# Fitting a minibinder to a helix and strand edge of a Demequina NYN domain

An exposed aromatic ring, a strand edge and scattered charges make different demands on a partner. The ring invites nonpolar cover, the strand offers backbone hydrogen bonds, and charged groups are costly to take out of water. All occur together at this site on an NYN domain-containing protein from Demequina, and a 70-residue minibinder must accommodate them at once.

Target sequence: MKGTHRDGGRRLVVVDLENLLGCAPELASDACWALALSSALDAVGYAAGRDQLVVGVGPDWVFTAADLAPGARVVTRAGESGADLALCACLEDVDLVAARFDSVVIASGDHEFVRPVLRLLGAGVPAVVAALPLSASTELTYYASDTVWLERPARTLGEAAHVASAAGMGRVALAA

Starting binder: MIEFKKFFEKFKDKELSSESVDFPLDDVISEEEVIDPKGHKGIFYIDKNGKEFIAYIYKKTGKEVTFYLN

Predicted complex (target, then binder):
């Protein structure tokens, strides 16, 4: 349903933060990481105190995530899919999730979340997916209770970073 | 000082998770500094009971958080 997330429902919000960057995490600036998280939370109407936030990242980025979300639980596991595995583990006990939360928000387009969504729905828990359009699994968004589309932070910051860089001009002034 | 991702591979069957509850560091019997690709530094430690943790200081607040290996 398209109700606002401020209708008093308590939500579990899990964020696959690297998935929301829209670029390789090694190439993402601190501003890009910050905007990826804040844009996702704003788009889903995240409210501290009402909602519980879990942020999953690969091992290289756990301290980065901790700095961005001091009140959130940050999770990871070793290995290639460590972020996805850790976040899926948070959703594994769907009866516990249903006992504690009125709905779940999954901020990721990764197809690894299809089974968690189906299991949540089977337990009577609505599952909202927030994802970047170009990286979102079609199967994931098909099963989600609702889909919230996010903007790629590197595109926005690229223009902002370019403007700030142009203001500080150190480049050679040559016509193209 | 040890690259964290490479260091963390020793614990591939474990989950690292931050918690809101502080862990007292006065029971630490072993410490090792680890570093990530952005230059963030954490301290891997083992307490007197053999429990393994990583301490990190938030850049924005200066508060310490403990990551549990489970």
């Amino acid at each position: 349903m398209k109700g606002t997330h401020r209708d008093g429902g308590r939500r579990l919000v899990v964020v696959d933060l690297e998935n929301l960057l829209g670029c390789a995490p090694e190439l993402a600036s601190d501003a890009c990481w910050a905007l990826a998280l804040s844009s996702a939370l704003d788009a889903v109407g995240y409210a501290a105190g009402r909602d519980q936030l879990v942020v999953g990242v690969g091992p290289d980025w756990v301290f980065t995530a901790a700095d961005l979300a001091p009140g959130a639980r940050v999770v990871t596991r070793a290995g290639e899919s460590g972020a996805d595995l850790a976040l899926c583990a948070c959703l594994e006990d769907v009866d516990l999730v249903a006992a504690r939360f009125d709905s779940v928000v999954i901020a990721s387009g990764d197809h690894e979340f299809v089974r968690p969504v189906l299991r949540l729905l089977g337990a009577g828990v609505p599952a909202v997916v927030a994802a970047l359009p170009l990286s979102a699994s079609t199967e994931l968004t098909y099963y989600a209770s609702d889909t919230v589309w996010l903007e790629r932070p590197a595109r926005t910051l690229g223009e902002a970073a370019h403007v700030a860089s142009a203001a500080g001009m150190g480049r050679v002034a040559l016509a193209a | 000082m040890i690259e964290f991702k490479k260091f963390f591979e020793k614990f591939k069957d474990k989950e690292l998770s931050s918690e809101s509850v502080d862990f007292p560091l006065d029971d630490v019997i072993s410490e090792e500094e680890v570093i990530d690709p952005k230059g963030h530094k954490g301290i891997f430690y083992i307490d007197k009971n053999g429990k393994e943790f990583i301490a990190y200081i938030y850049k924005k607040t200066g508060k310490e958080v403990t990551f549990y290996l489970n």

Every structure here is computed, and every statement about binding rests on a prediction for the modelled interface, not on a measurement.

In the starting model, the binder's sheet covers Phe63 on a target helix, while its first strand pairs with the target's Val74 and Thr76. The binder's helix lies near target Pro59 and Asp60. Each mutant carries one change to the binder and is compared with the baseline, the best design up to that point.

## p.Ser20Asn

Predicted affinity is higher with p.Ser20Asn, and this mutant becomes the baseline. Serine in this binder loop has no steady partner, whereas the longer asparagine just grazes target Gly71 and Ala72. Elsewhere, binder Phe67 gains contact with target Val62, while target Thr64 and Ala66 each lose a contact. These small shifts do not clearly explain the gain.

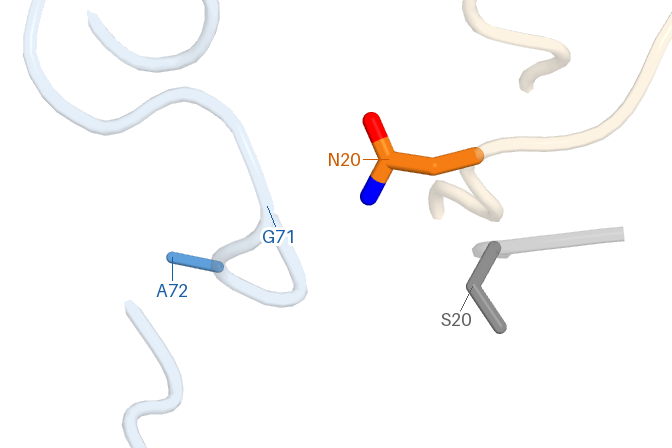
The p.Ser20Asn change near target Gly71 and Ala72, with the old side chain gray, the new one orange and target residues blue. Dashes in these pictures mark polar contacts in a single prediction; the text goes by what most predictions agree on, which may be fewer bonds.

## p.Phe4Trp

The p.Phe4Trp mutant is predicted to bind far more weakly. From the binder's helix, Phe4 rests against target Pro59, Val62 and Phe63. Tryptophan keeps these partners, reaches Asp60 and hydrogen bonds to the Pro59 backbone, while binder Phe8 loses target Arg77. Despite the added contacts, the larger ring may be too bulky here.

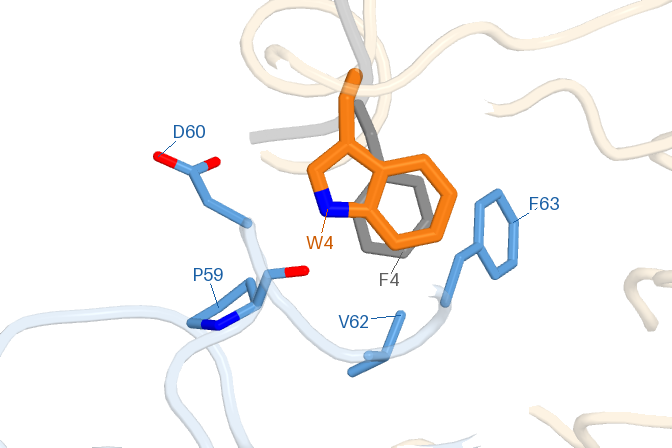
The p.Phe4Trp change with target Pro59, Asp60, Val62 and Phe63.

## p.Phe4Ile

With p.Phe4Ile, predicted affinity rises, and the change joins Asn20 in the baseline. Isoleucine gives up target Pro59 and Val62, keeps Phe63 and meets Asp60. Binder Phe8 again loses target Arg77, so that loss alone cannot account for the tryptophan result. Together, the two mutants suggest that a compact hydrophobic group sits more comfortably than a large ring.

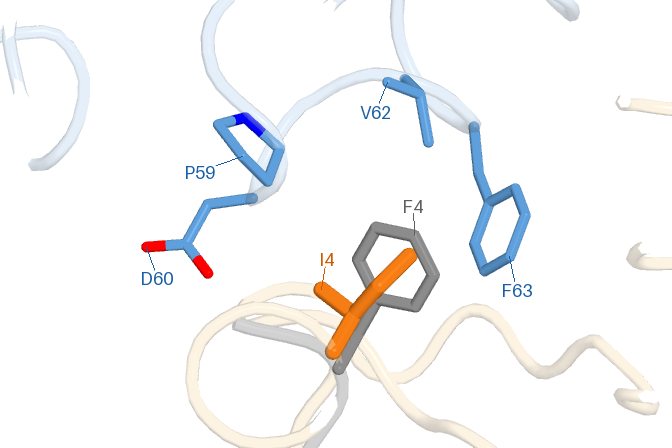
The p.Phe4Ile change with target Pro59, Asp60, Val62 and Phe63.

## p.Gly42Ala

Predicted affinity is essentially unchanged by p.Gly42Ala, and the baseline keeps glycine. The added methyl on the binder's third strand turns a glancing approach to target Phe63 into direct packing, and binder Ile4 picks up target Pro59. The ring may already be covered well enough that a methyl adds little.

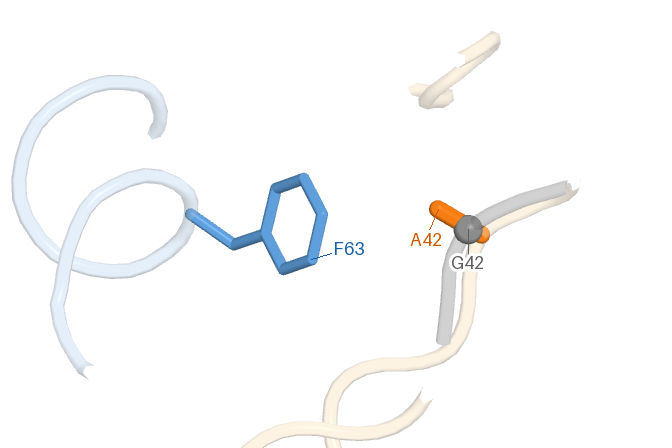
The p.Gly42Ala change beside target Phe63.

## p.Glu15Ile

The p.Glu15Ile change lowers predicted affinity sharply. Glu15, on the binder's first strand, forms a salt bridge with target Arg77 and touches Ala86. Isoleucine reaches both residues but offers the arginine no countercharge, which is the likely cost.

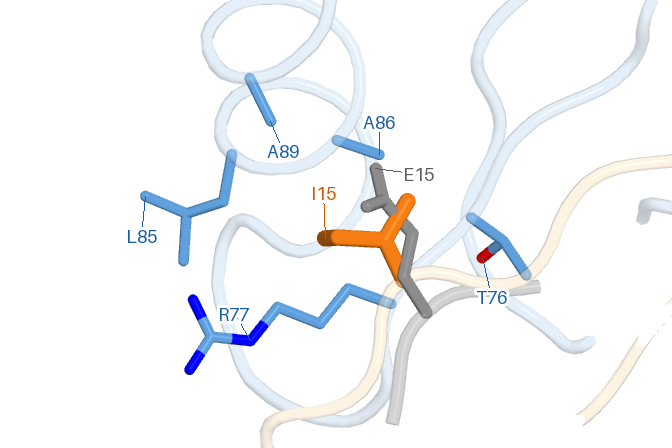
The p.Glu15Ile change with target Thr76, Arg77, Leu85, Ala86 and Ala89.

## p.Leu16Thr

Weaker binding is predicted for p.Leu16Thr. On the same binder strand, Leu16 engages target Thr76 through both a backbone hydrogen bond and its side chain. Threonine preserves the bond but loses the packing, and binder Phe8 parts from target Ala78. New contacts elsewhere do not compensate, suggesting that the strand pairing benefits from leucine's nonpolar reach.

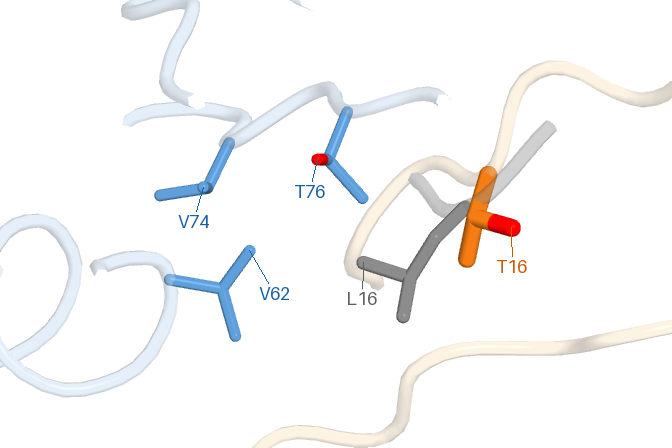
The p.Leu16Thr change with target Val62, Val74 and Thr76.

## p.Phe67Pro

For p.Phe67Pro, predicted affinity is far lower. Binder Phe67, on the fifth strand, bridges the target's helix and strand by touching Val62, Phe63 and Val74. The mutant cannot be placed reliably on the target, so its contacts are unknown. Proline removes both the ring and a backbone NH, and could harm the binder's sheet as well as the interface.

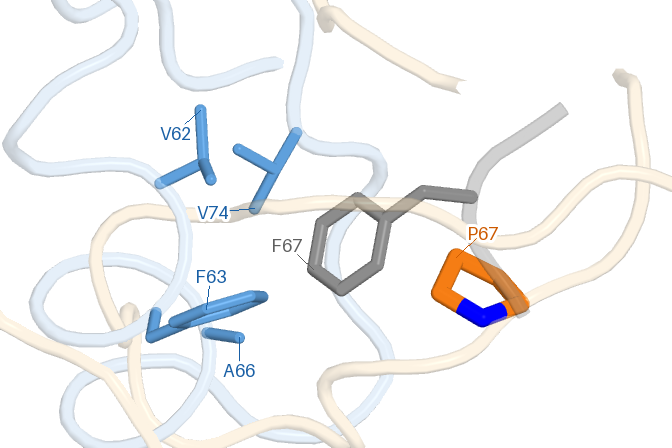
The p.Phe67Pro mutant laid onto the baseline pose, with target Val62, Phe63, Ala66 and Val74.

## p.Lys12Ile

A much weaker interaction is predicted for p.Lys12Ile. Lysine in this binder loop only brushes target Ala78. Isoleucine settles against it, and binder Tyr56 gains target Ala66. The contacts do not explain the decline, though the lost charge or an altered loop shape might contribute.

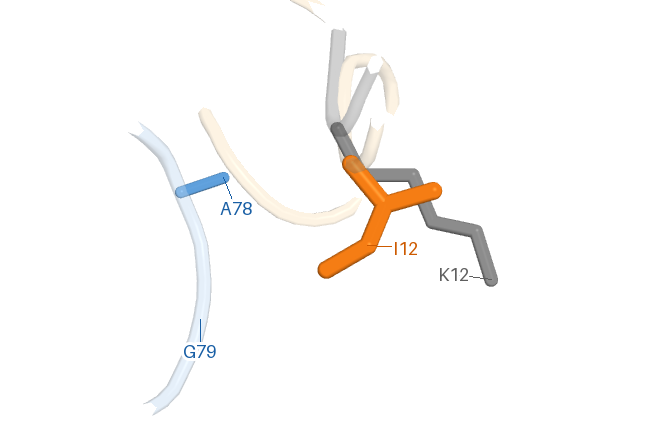
The p.Lys12Ile change near target Ala78 and Gly79.

## p.Tyr58Phe

The p.Tyr58Phe mutant has much lower predicted affinity. Tyr58, on the binder's fourth strand, lies against target Ala66 and Pro70 and hydrogen bonds to the Gly71 backbone. Phenylalanine retains the packing and adds target Asp67, but loses the bond. Since the two side chains differ only by a hydroxyl, that group appears to be an important anchor.

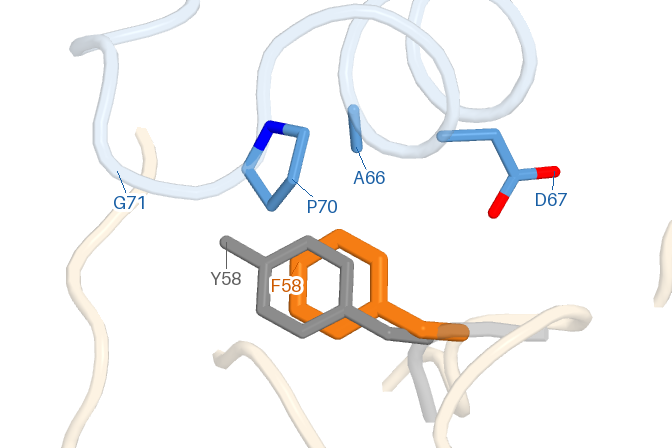
The p.Tyr58Phe change with target Ala66, Asp67, Pro70 and Gly71.

## p.Tyr56Val

Predicted affinity falls with p.Tyr56Val. Also on the binder's fourth strand, Tyr56 touches target Phe63 and Asp67 and hydrogen bonds to the latter. Valine reaches only Phe63. Nearby, binder Ile54 loses target Phe63 and binder Tyr58 loses target Pro70, so the shorter side chain seems to loosen the surrounding patch. A new salt bridge from binder Asp13 to target Arg77 does not offset this.

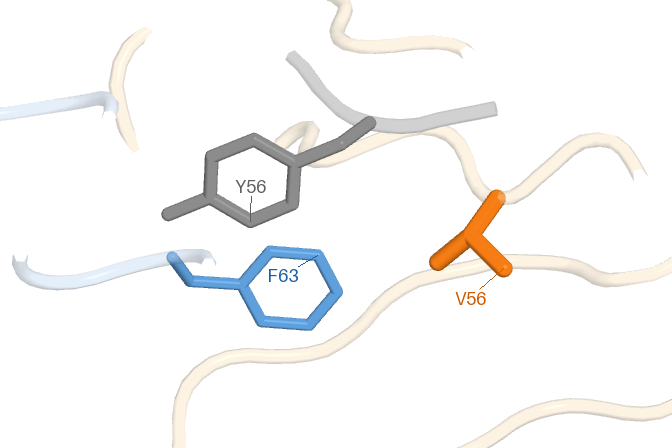
The p.Tyr56Val change beside target Phe63, with the baseline binder laid onto the mutant's pose.

## p.Asp36Glu

Binding is predicted to be far weaker with p.Asp36Glu. From the binder's second strand, Asp36 touches target Phe63. Glutamate also reaches Asp60 and Trp61, and hydrogen bonds to the Phe63 backbone and to the backbone and side chain of Thr64. The richer contacts do not explain the result. Possibly the longer side chain buries its charge unfavorably close to target Asp60.

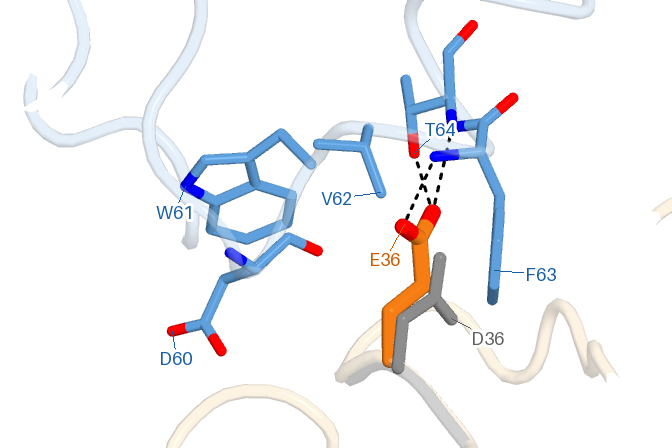
The p.Asp36Glu change with target Asp60, Trp61, Val62, Phe63 and Thr64.

## p.Lys14Phe

The p.Lys14Phe change brings a steep drop in predicted affinity. Lysine in this binder loop skims target Arg77 and Ala78. Phenylalanine presses against both, reaches Pro59 and gains a backbone hydrogen bond with Ala78. Meanwhile, binder Phe8 loses target Thr76 and Ala78, hinting that the two rings compete for the same surface.

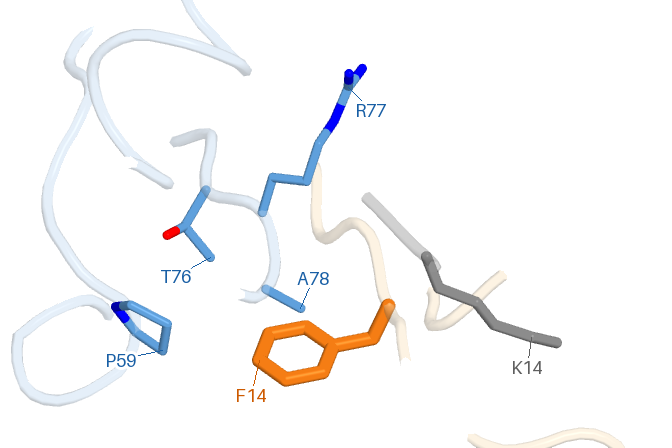
The p.Lys14Phe change with target Pro59, Thr76, Arg77 and Ala78.

## p.Tyr58Trp

Like the phenylalanine mutant, p.Tyr58Trp is predicted to bind far more weakly. Tryptophan touches target Asp67 but abandons Ala66, Pro70 and the hydrogen bond to Gly71. Its binder neighbor Lys59 also loses its packing and backbone hydrogen bond with target Asp67. Both replacements lack the hydroxyl, and this one appears to add a mismatch of shape.

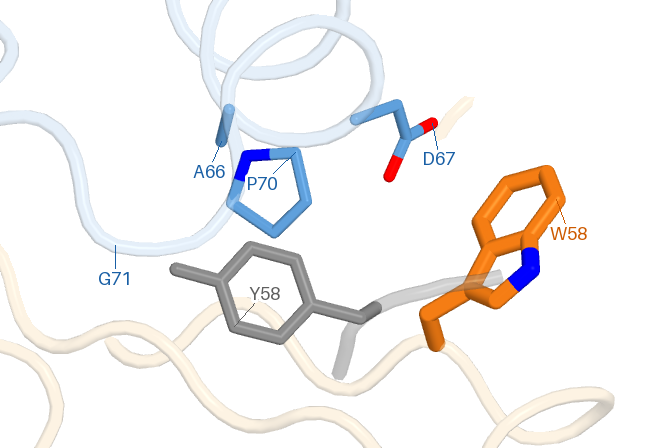
The p.Tyr58Trp change with target Ala66, Asp67, Pro70 and Gly71.

## p.Phe8Met

Tighter binding is predicted for p.Phe8Met, which enters the baseline alongside Ile4 and Asn20. Phe8, on the binder's helix, contacts target Pro59, Thr76 and Ala78. Methionine exchanges Thr76 for Arg77 and keeps the others. Binder Tyr58 gains a hydrogen bond to the target's Pro70 backbone, while binder Ile4 releases target Asp60. A flexible side chain may follow this surface better than a rigid ring.

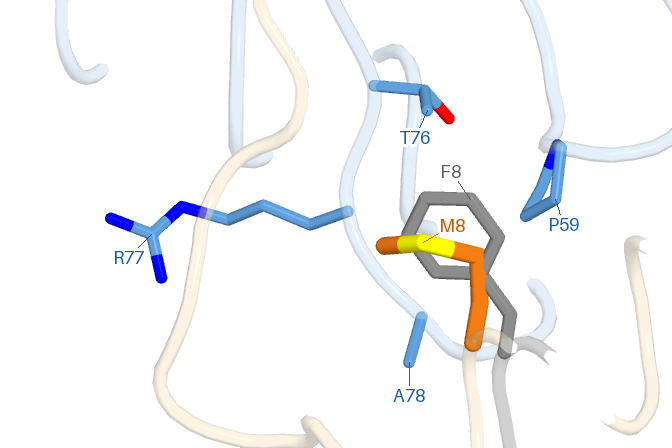
The p.Phe8Met change with target Pro59, Thr76, Arg77 and Ala78.

## p.Lys5Leu

With p.Lys5Leu, predicted affinity is far lower. Lys5 extends from the binder's helix to target Asp60, whereas leucine finds no lasting partner. Binder Asn20 also loses a hydrogen bond that it makes to the target's Pro70 backbone in the current baseline. Lysine's length and positive charge probably suit the acidic neighbor, although no salt bridge is modelled.

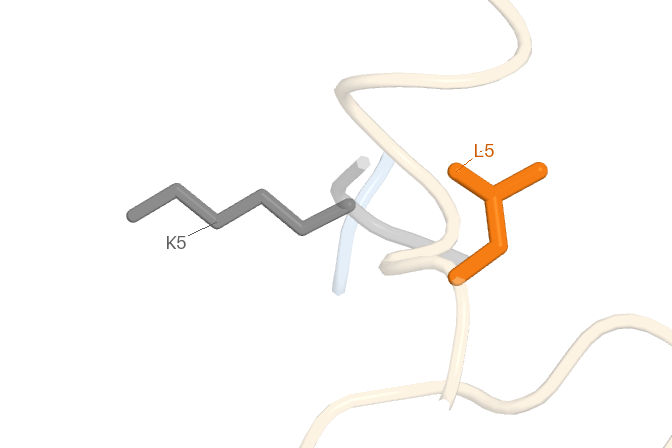
The p.Lys5Leu change, with the baseline binder laid onto the mutant's pose and no target residue close enough to draw.

## p.Lys38Phe

Predicted binding weakens greatly with p.Lys38Phe. From a binder loop, Lys38 forms a salt bridge with target Asp30 and lies along Trp61. Phenylalanine holds neither, and the binder adopts a different pose. The lysine may help set the orientation of the whole complex.

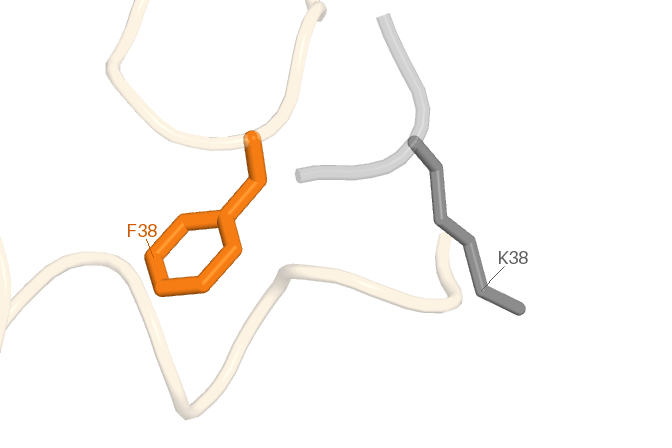
The p.Lys38Phe change, with the baseline binder laid onto the mutant's pose and no target residue close enough to draw.

## What this target asks of a binder

The best design combines p.Ser20Asn, p.Phe4Ile and p.Phe8Met. It is predicted to bind far more tightly than the starting binder, and its interface is modelled with confidence.

Final binder: MIEIKKFMEKFKDKELSSENVDFPLDDVISEEEVIDPKGHKGIFYIDKNGKEFIAYIYKKTGKEVTFYLN

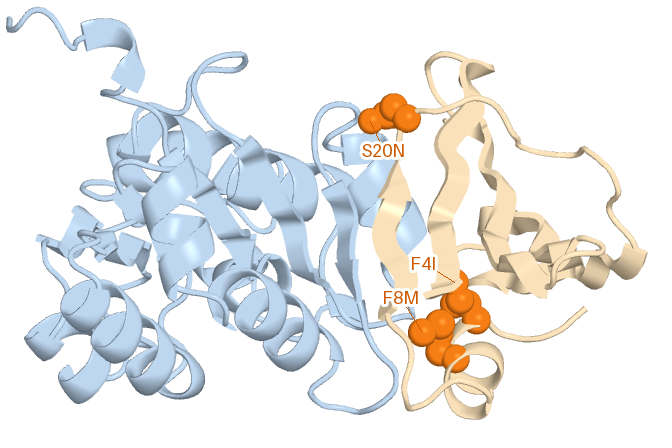
The final complex, with the target pale blue, the binder pale orange and the side chains that differ from the start as orange spheres.

The predictions favor a largely nonpolar enclosure for target Phe63, to which binder Ile4, Val34, Ile54, Tyr56 and Phe67 contribute. Beside it, binder Leu16 and Ser18 pair their backbones with target Thr76 and Val74, with leucine adding hydrophobic support. On the binder's helix, aliphatic side chains are preferred to rings: a compact one at position 4 and a flexible one at position 8.

Around this core, the models favor matched polar groups. Binder Glu15 pairs with target Arg77, Lys38 with target Asp30, and Lys5 lies beside target Asp60. Tyrosines at binder positions 56 and 58 supply both rings and hydroxyls, bonding to target Asp67 and the Pro70–Gly71 backbone respectively. Asparagine at position 20 reaches the same target loop.

The predictions disfavor hydrophobic replacements for binder Glu15 or the lysines at 5, 12, 14 and 38, as well as tryptophan at 4 or 58, a longer acid at 36 and proline at 67. Several of these mutants gain contacts yet lose predicted affinity, so fit and chemical matching appear to matter more here than additional contact.